Designing a minibinder against a RES domain-containing protein

A phenylalanine on a loop of the target offers a binder a broad, nonpolar ring to enclose. The target is a RES domain-containing protein from Opitutae, possibly one domain of it, and the binder is a minibinder of 94 residues. All structures and outcomes here are computed, and none has been checked by experiment.

Target sequence: MNFRLDYNRSAFAIFEVTFFGGLTPTWREESGFPAIYATEQEAQIEIAEMLILQLGQFIAGEREFDDAQSISDFILPVKVWSDGSIETERGRRFGAEPW

Starting binder sequence: SELIEMLVELIELIKEANESDDEEYLKEARELAKEINEKYNPDGRFKVRVYRDDKHKGKPRYKIIFILGGSKPLVIHPYDDIEDVKKKLEKLLQ

Here is the predicted structure of the unmutated complex.
């Protein structure tokens, strides 16, 4: 093969609900690309570990109680492109975002 | 309206908190959110929260969580277009 299309592979990513009613990735790598997980359970564990961390910060006096609460996190199946962007089943593609 | 003006100020404070190392912006944002909730949400039907999002590796990002009635919490991203946010707020708070 002398020309290579971007690879598609299946994975999971974690999303939040936007003010405008859509979903957008929340866990992101330092590069700004969405974090991806091989299984739904790995994504669930990440959500659980973050909640434990936030509650621990509250207990230690480092975070306000309301700020330590979970928000709506959605795990969705995605396809992953070779550049690191992800695509939902509805065809929406998400790349890197700046801070 | 005064409520929408306060919410817009909150968004601007959060944007500054994300762009600056000065913790005063975050402190002011949390105080303003508390004022909004106390003034406009005494029975819990409307609430805003300043949320520290540690999910972006590199540095935390602060966001606004907006809750109206029994709806799901909605996230106002600090880089959302402020005029689009205002228009939606005006519609939701009619």
């Amino acid at each position: 093969m002398n020309f290579r299309l971007d690879y598609n592979r299946s994975a999971f990513a974690i999303f939040e609900v936007t003010f405008f009613g859509g979903l957008t990735p929340t866990w992101r790598e330092e590069s700004g690309f969405p974090a991806i997980y091989a299984t739904e359970q790995e994504a669930q564990i990440e959500i659980a570990e973050m909640l434990i961390l936030q509650l621990g910060q509250f207990i230690a006096g480092e975070r306000e109680f309301d700020d330590a609460q979970s928000i709506s996190d959605f795990i969705l199946p995605v396809k992953v492109w070779s550049d690191g962007s992800i695509e939902t089943e509805r065809g929406r593609r998400f790349g890197a975002e700046p801070w | 309206s005064e409520l929408i003006e306060m919410l817009v100020e909150l968004i601007e404070l959060i944007k500054e908190a994300n762009e600056s190392d000065d913790e005063e912006y975050l402190k002011e944002a949390r105080e303003l959110a508390k004022e909004i909730n106390e003034k406009y949400n005494p029975d819990g039907r409307f609430k805003v929260r300043v949320y520290r999002d540690d999910k972006h590796k590199g540095k935390p990002r602060y966001k606004i969580i907006f809750i109206l009635g029994g709806s799901k919490p909605l996230v106002i991203h600090p880089y959302d277009d402020i005029e689009d946010v205002k228009k939606k707020l005006e519609k939701l708070l009619q």

That phenylalanine is the target's Phe19. In the starting model, the binder surrounds it with Phe66, Leu74 and Ile76 from its strands and Val85, Lys88, Leu89 and Leu92 from its third helix. Elsewhere, the binder's second helix and first strand face a more polar surface that includes the target's Gln54, Arg63, Asp66 and Asp67. Each variant makes one change to the working design, which is the best sequence so far and initially the starting binder.

The Y79N variant leaves predicted affinity about the same. The binder's Tyr79, in a loop, rests against the target's Trp99, whereas the smaller asparagine makes no lasting contact. This aromatic pairing appears dispensable, and the working design stays as it is.

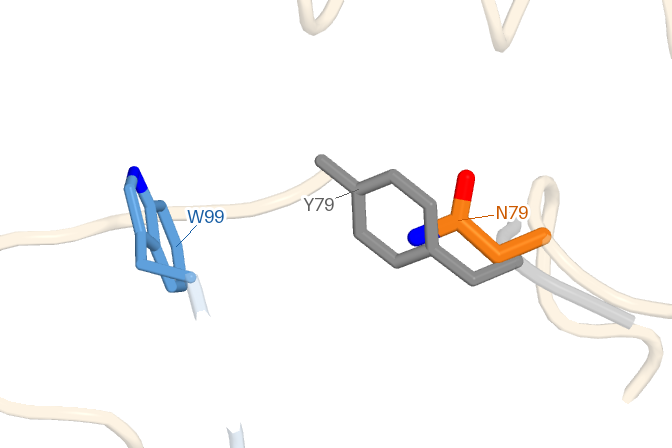
Y79N and the target's Trp99, with the old side chain in gray, the new one in orange and target residues in blue. Throughout, dashed lines are the polar contacts of just the one model drawn; the description keeps to bonds found in a majority of the models.

With K55D, predicted affinity falls sharply. The binder's loop residue Lys55 lies against the target's Thr26, Trp27 and Met50, shares a backbone hydrogen bond with Arg28 and forms a salt bridge with Asp73. Aspartate is too short to offer the same packing and would repel that acidic partner. These are plausible causes only, since the variant yields no reliable model of the complex. Lysine stays.

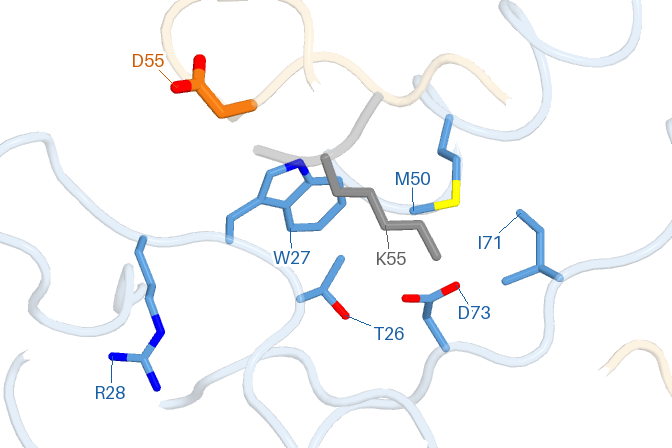
K55D with the target's Thr26, Trp27, Arg28, Met50 and Asp73.

R49E is predicted to be tolerated, without a gain that would carry it forward. On the binder's first strand, Arg49 donates a hydrogen bond to the backbone of the target's Asp66. Glutamate brings a like charge close to that aspartate, but also packs against it and hydrogen bonds to the target's Ser70. The new contacts may offset the repulsion.

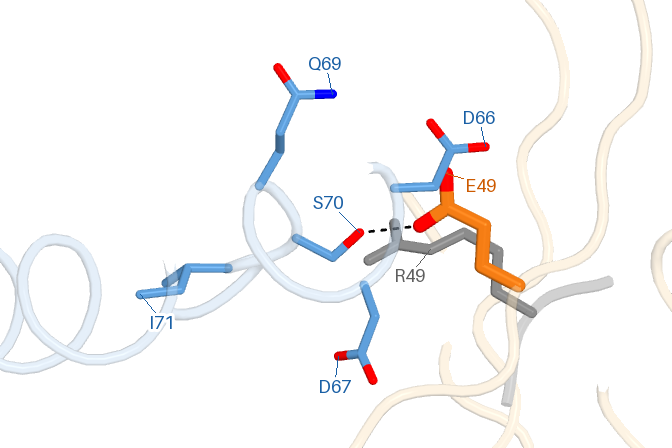
R49E with the target's Asp66, Asp67 and Ser70.

The I65L variant performs much like the working design in silico and is set aside. Ile65, on the binder's second strand, touches the target's Ile71, and the differently branched leucine does not maintain that contact. This small hydrophobic patch seems to contribute little.

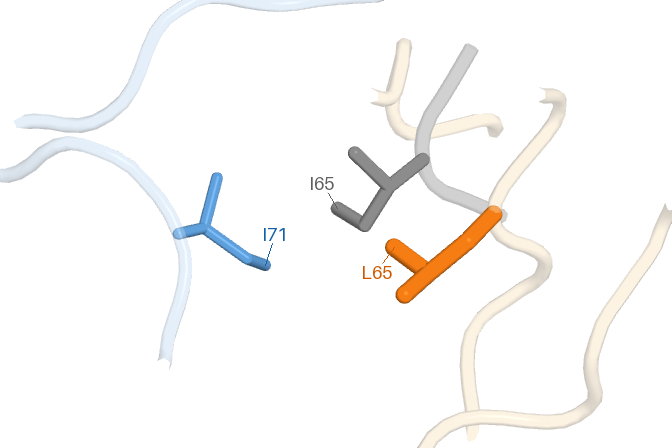
I65L beside the target's Ile71.

The K63V variant is predicted to bind worse and is dropped. Lys63, also on the binder's second strand, forms a salt bridge with the target's Glu16. Valine has neither the reach nor the charge to do so, which may explain the decline, although its placement against the target is too uncertain to read contacts from.

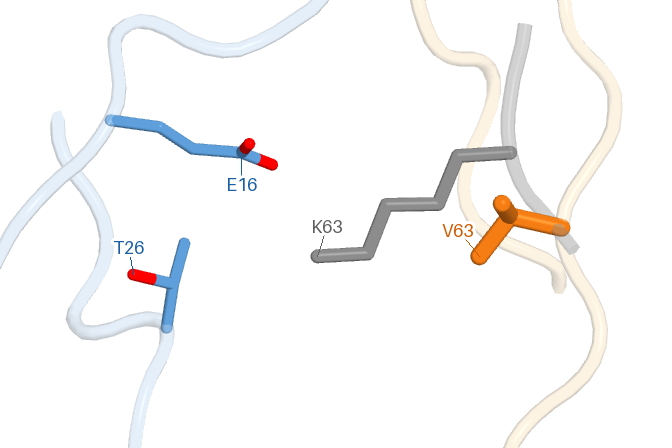
K63V with the target's Glu16 and Thr26.

With E38R, predicted affinity rises. Neither glutamate nor arginine at this position on the binder's second helix makes a persistent contact with the target. Nearby, however, the binder's Lys34 gains a salt bridge with the target's Glu64, and the binder's Tyr51 now packs against the target's Gln54. The effect is presumably indirect, perhaps because a more positive helix suits the acidic surface opposite. E38R enters the working design.

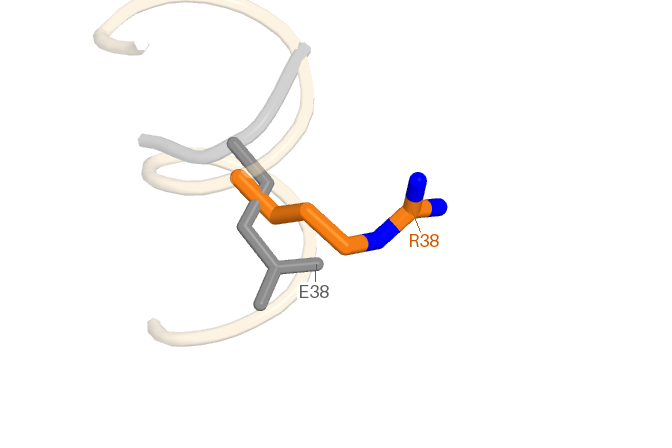
E38R, with no target residue close enough to be drawn.

The R30Y variant underperforms in silico. Arg30, on the same binder helix, forms a salt bridge with the target's Asp67. Tyrosine still hydrogen bonds to that aspartate, but a neutral hydroxyl probably cannot replace the attraction between opposite charges. Arginine is retained.

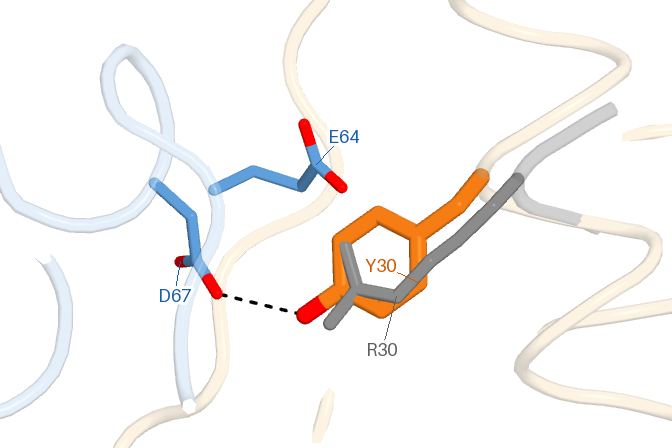
R30Y with the target's Glu64 and Asp67.

K47R makes no appreciable difference to predicted affinity. Either side chain can extend from the binder's first strand to form a salt bridge with the target's Asp66, so the two positive groups appear interchangeable here. The working design keeps lysine.

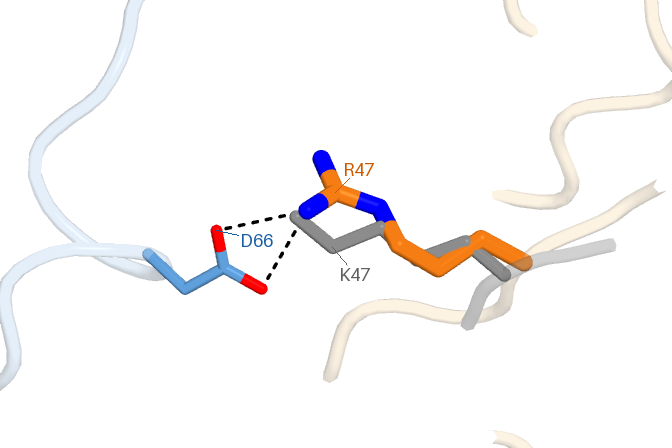
K47R beside the target's Asp66.

The D80Y variant is predicted to bind far better. The binder's loop residue Asp80 lies against the target's Phe20, a poor chemical match between a carboxylate and a nonpolar ring. Tyrosine packs against the same residue with an aromatic face, and probably costs less to remove from water.

Contacts also change farther away. The binder's Arg30 packs against the target's Glu64, and the binder's Arg49 and Tyr51 engage the target's Ser70, while the binder's Lys47 and Arg49 lose their bonds to the target's Asp66. The benefit may therefore extend beyond the ring contact itself. D80Y joins E38R in the working design.

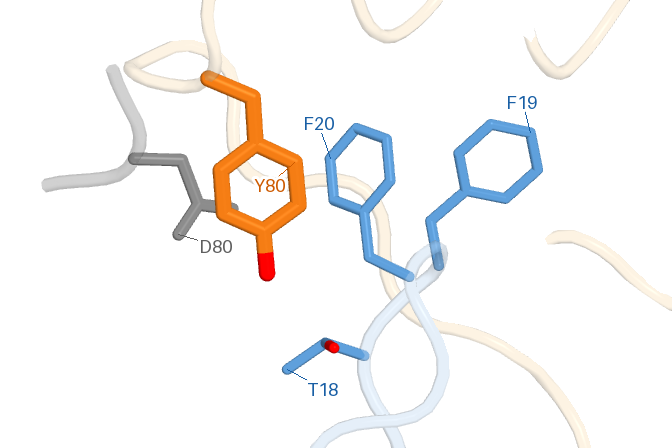
D80Y with the target's Thr18, Phe19 and Phe20.

For R30Q, predicted affinity is much lower. The binder's Arg30 now packs against the target's Glu64 and Asp67 and forms salt bridges with both, while glutamine holds on to neither. Together with the tyrosine variant, this suggests that the position needs a positive charge as well as the ability to hydrogen bond. The change is rejected.

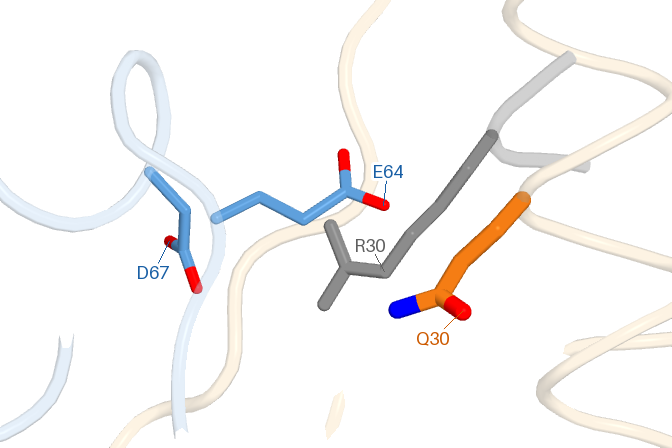
R30Q with the target's Glu64 and Asp67.

The R52H variant is predicted to bind worse. Arg52, on the binder's first strand, hydrogen bonds through its backbone to the target's Arg63 and Asp67, and its charge sits close to that of the target's arginine. Histidine keeps the backbone bonds and removes the apparent repulsion, so the local contacts do not explain the result. Neighboring contacts do rearrange, with the binder's Arg49 and Tyr51 releasing the target's Ser70. Arg52 remains.

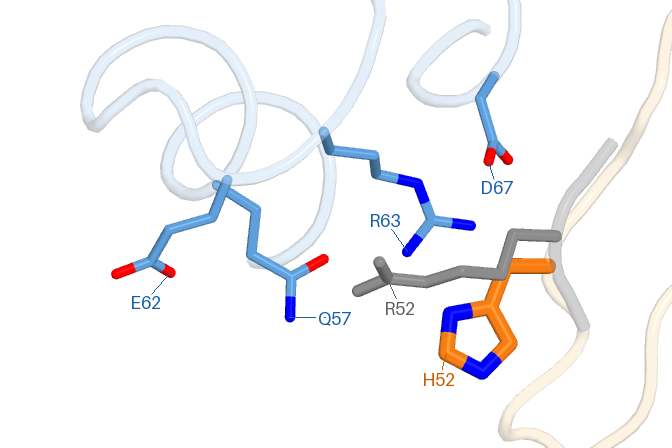
R52H with the target's Gln57, Glu62, Arg63 and Asp67.

With K34R, predicted affinity holds steady. Arginine preserves the salt bridge that Lys34 makes from the binder's second helix to the target's Glu64. The larger charged group brings no evident advantage and is not adopted.

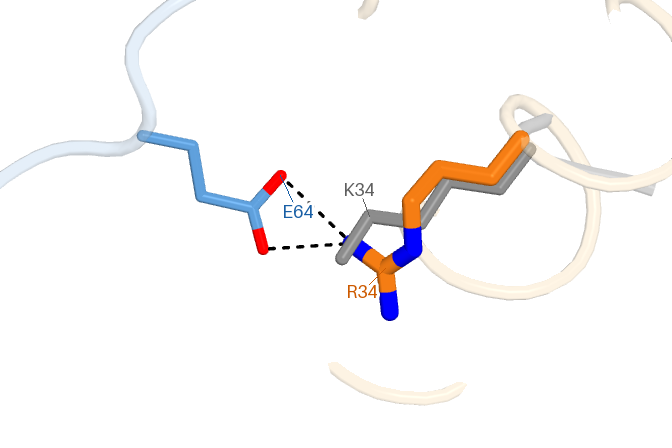
K34R beside the target's Glu64.

L89Q is predicted to be damaging. Leu89, on the binder's third helix, forms part of the pocket around the target's Phe19, and glutamine only grazes the ring. A polar amide likely makes a poorer lining for this hydrophobic pocket, so leucine stays.

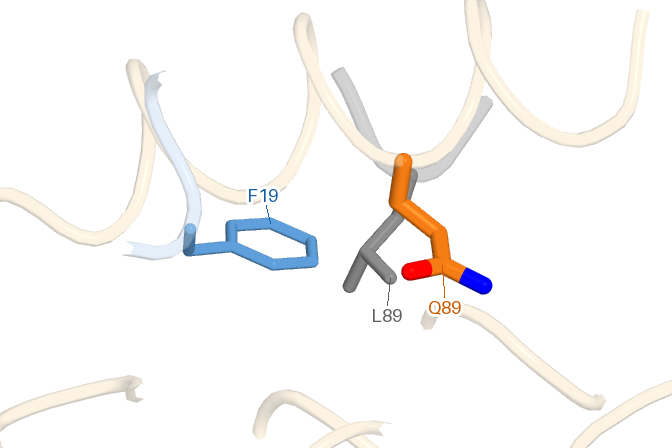
L89Q beside the target's Phe19.

The Y51E variant underperforms by a wide margin in silico and is discarded. From the binder's first strand, Tyr51 hydrogen bonds to the target's Gln54 and packs against Gln54 and Ser70. Glutamate gives up these contacts and places a negative charge near the target's Asp67 and Asp73. Repulsion probably compounds the loss.

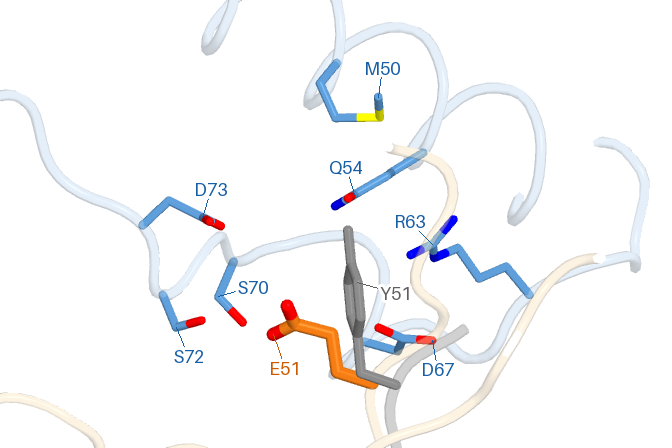
Y51E with the target's Gln54, Asp67, Ser70 and Asp73.

Predicted affinity falls steeply with D54H. The binder's loop residue Asp54 forms a salt bridge with the target's Arg63, whereas histidine settles against the target's Met50 and Leu53. The binder shifts as a whole, and its Arg30 and Lys34 lose their salt bridges to the target's Asp67 and Glu64, respectively. The aspartate may help fix the binder's orientation, and it is kept.

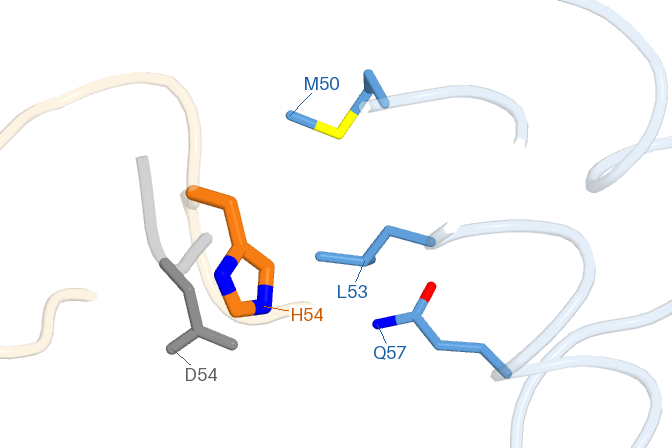
D54H with the target's Met50, Leu53 and Gln57, the old binder laid onto the new pose.

V85P is predicted to be severely damaging. Val85, on the binder's third helix, touches both Phe19 and Phe20 of the target. Proline keeps only the Phe20 contact, and the binder moves to a different position. Because proline lacks a backbone amide hydrogen, it may distort the helix as well as loosen the pocket. Valine is retained.

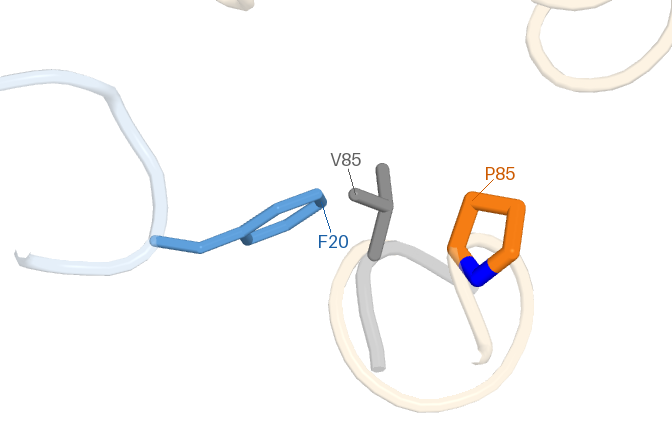
V85P with the target's Phe20, the old binder laid onto the new pose.

The Y51K variant outperforms the working design in silico. Like the tyrosine it replaces, the binder's Lys51 hydrogen bonds to the target's Gln54. It also packs against the target's Asp67, forms a salt bridge with it and donates hydrogen bonds to the backbone of Asp67 and Ser70. These gains apparently outweigh the nearby positive charge of the target's Arg63 and the loss of salt bridges from the binder's Arg30 to Asp67 and Lys34 to Glu64. Set beside the glutamate variant, the result suggests that this oxygen-rich site prefers a positive group. Y51K is carried forward.

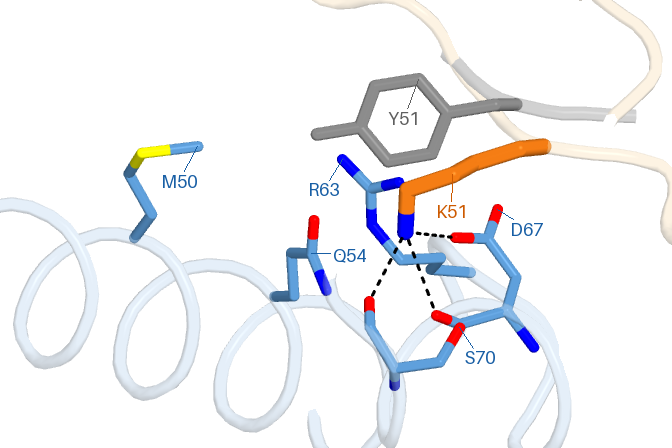
Y51K with the target's Gln54, Arg63, Asp67 and Ser70.

K63R is predicted to be tolerated, with no clear gain, and is not taken up. Arginine on the binder's second strand maintains the lysine's salt bridge with the target's Glu16. Given the earlier decline with valine, a long, positive side chain seems to be what matters at this position.

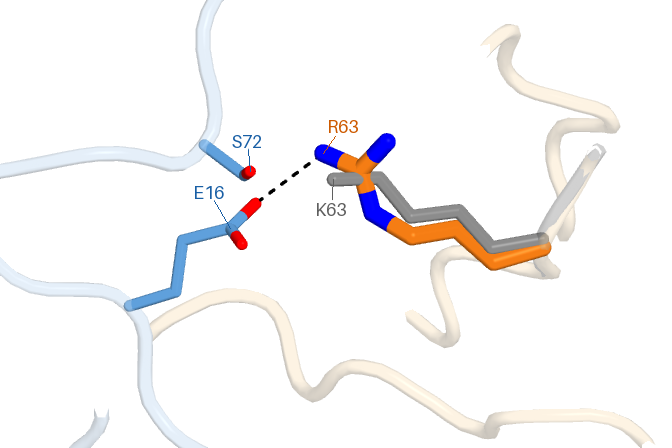
K63R with the target's Glu16 and Ser72.

The best design overall carries E38R, Y51K and D80Y. It is predicted to bind far better than the starting binder, and its interface is modelled with confidence.

Final binder sequence: SELIEMLVELIELIKEANESDDEEYLKEARELAKEINRKYNPDGRFKVRVKRDDKHKGKPRYKIIFILGGSKPLVIHPYYDIEDVKKKLEKLLQ

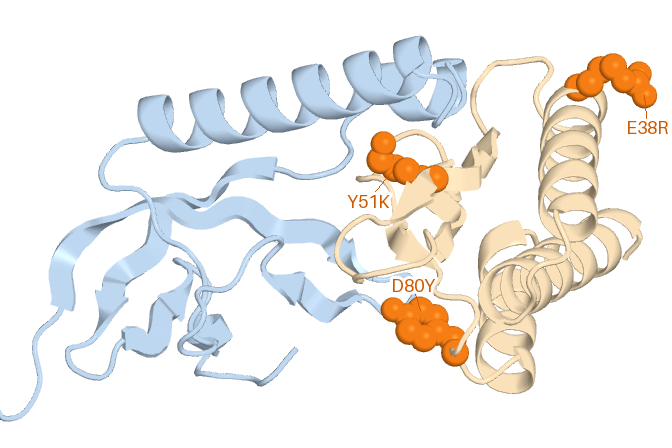
The final complex, with the target in pale blue, the binder in pale orange and side chains that differ from the start as orange spheres.

Against this target, the predictions favor a hydrophobic cover for its Phe19 and Phe20. That means nonpolar side chains at binder positions 85 and 89 and an aromatic ring at 80. The binder's Phe66, Leu74, Ile76 and Leu92 complete the modelled pocket, and its Val75 forms backbone hydrogen bonds with the target's Val17 and Phe19, although none of these binder positions is varied here.

On the polar surface, the predictions favor positive charges placed within reach of the target's acids. The binder's Arg30 meets the target's Glu64, its Lys51 meets Asp67, and its Lys55 and Lys63 meet Glu16 in the final model, with arginine serving equally at binder position 63. Arginine is also preferred to glutamate at binder position 38 and to histidine at 52, for less direct reasons. The binder's Asp54 supplies a useful negative charge opposite the target's Arg63.

The changes to avoid, according to the predictions, are acids at binder positions 51 and 55, uncharged replacements at 30, 54 and 63, a polar residue at 89 and proline at 85. Binder positions 49, 65 and 79 appear more forgiving, and lysine and arginine serve about equally at 34 and 47.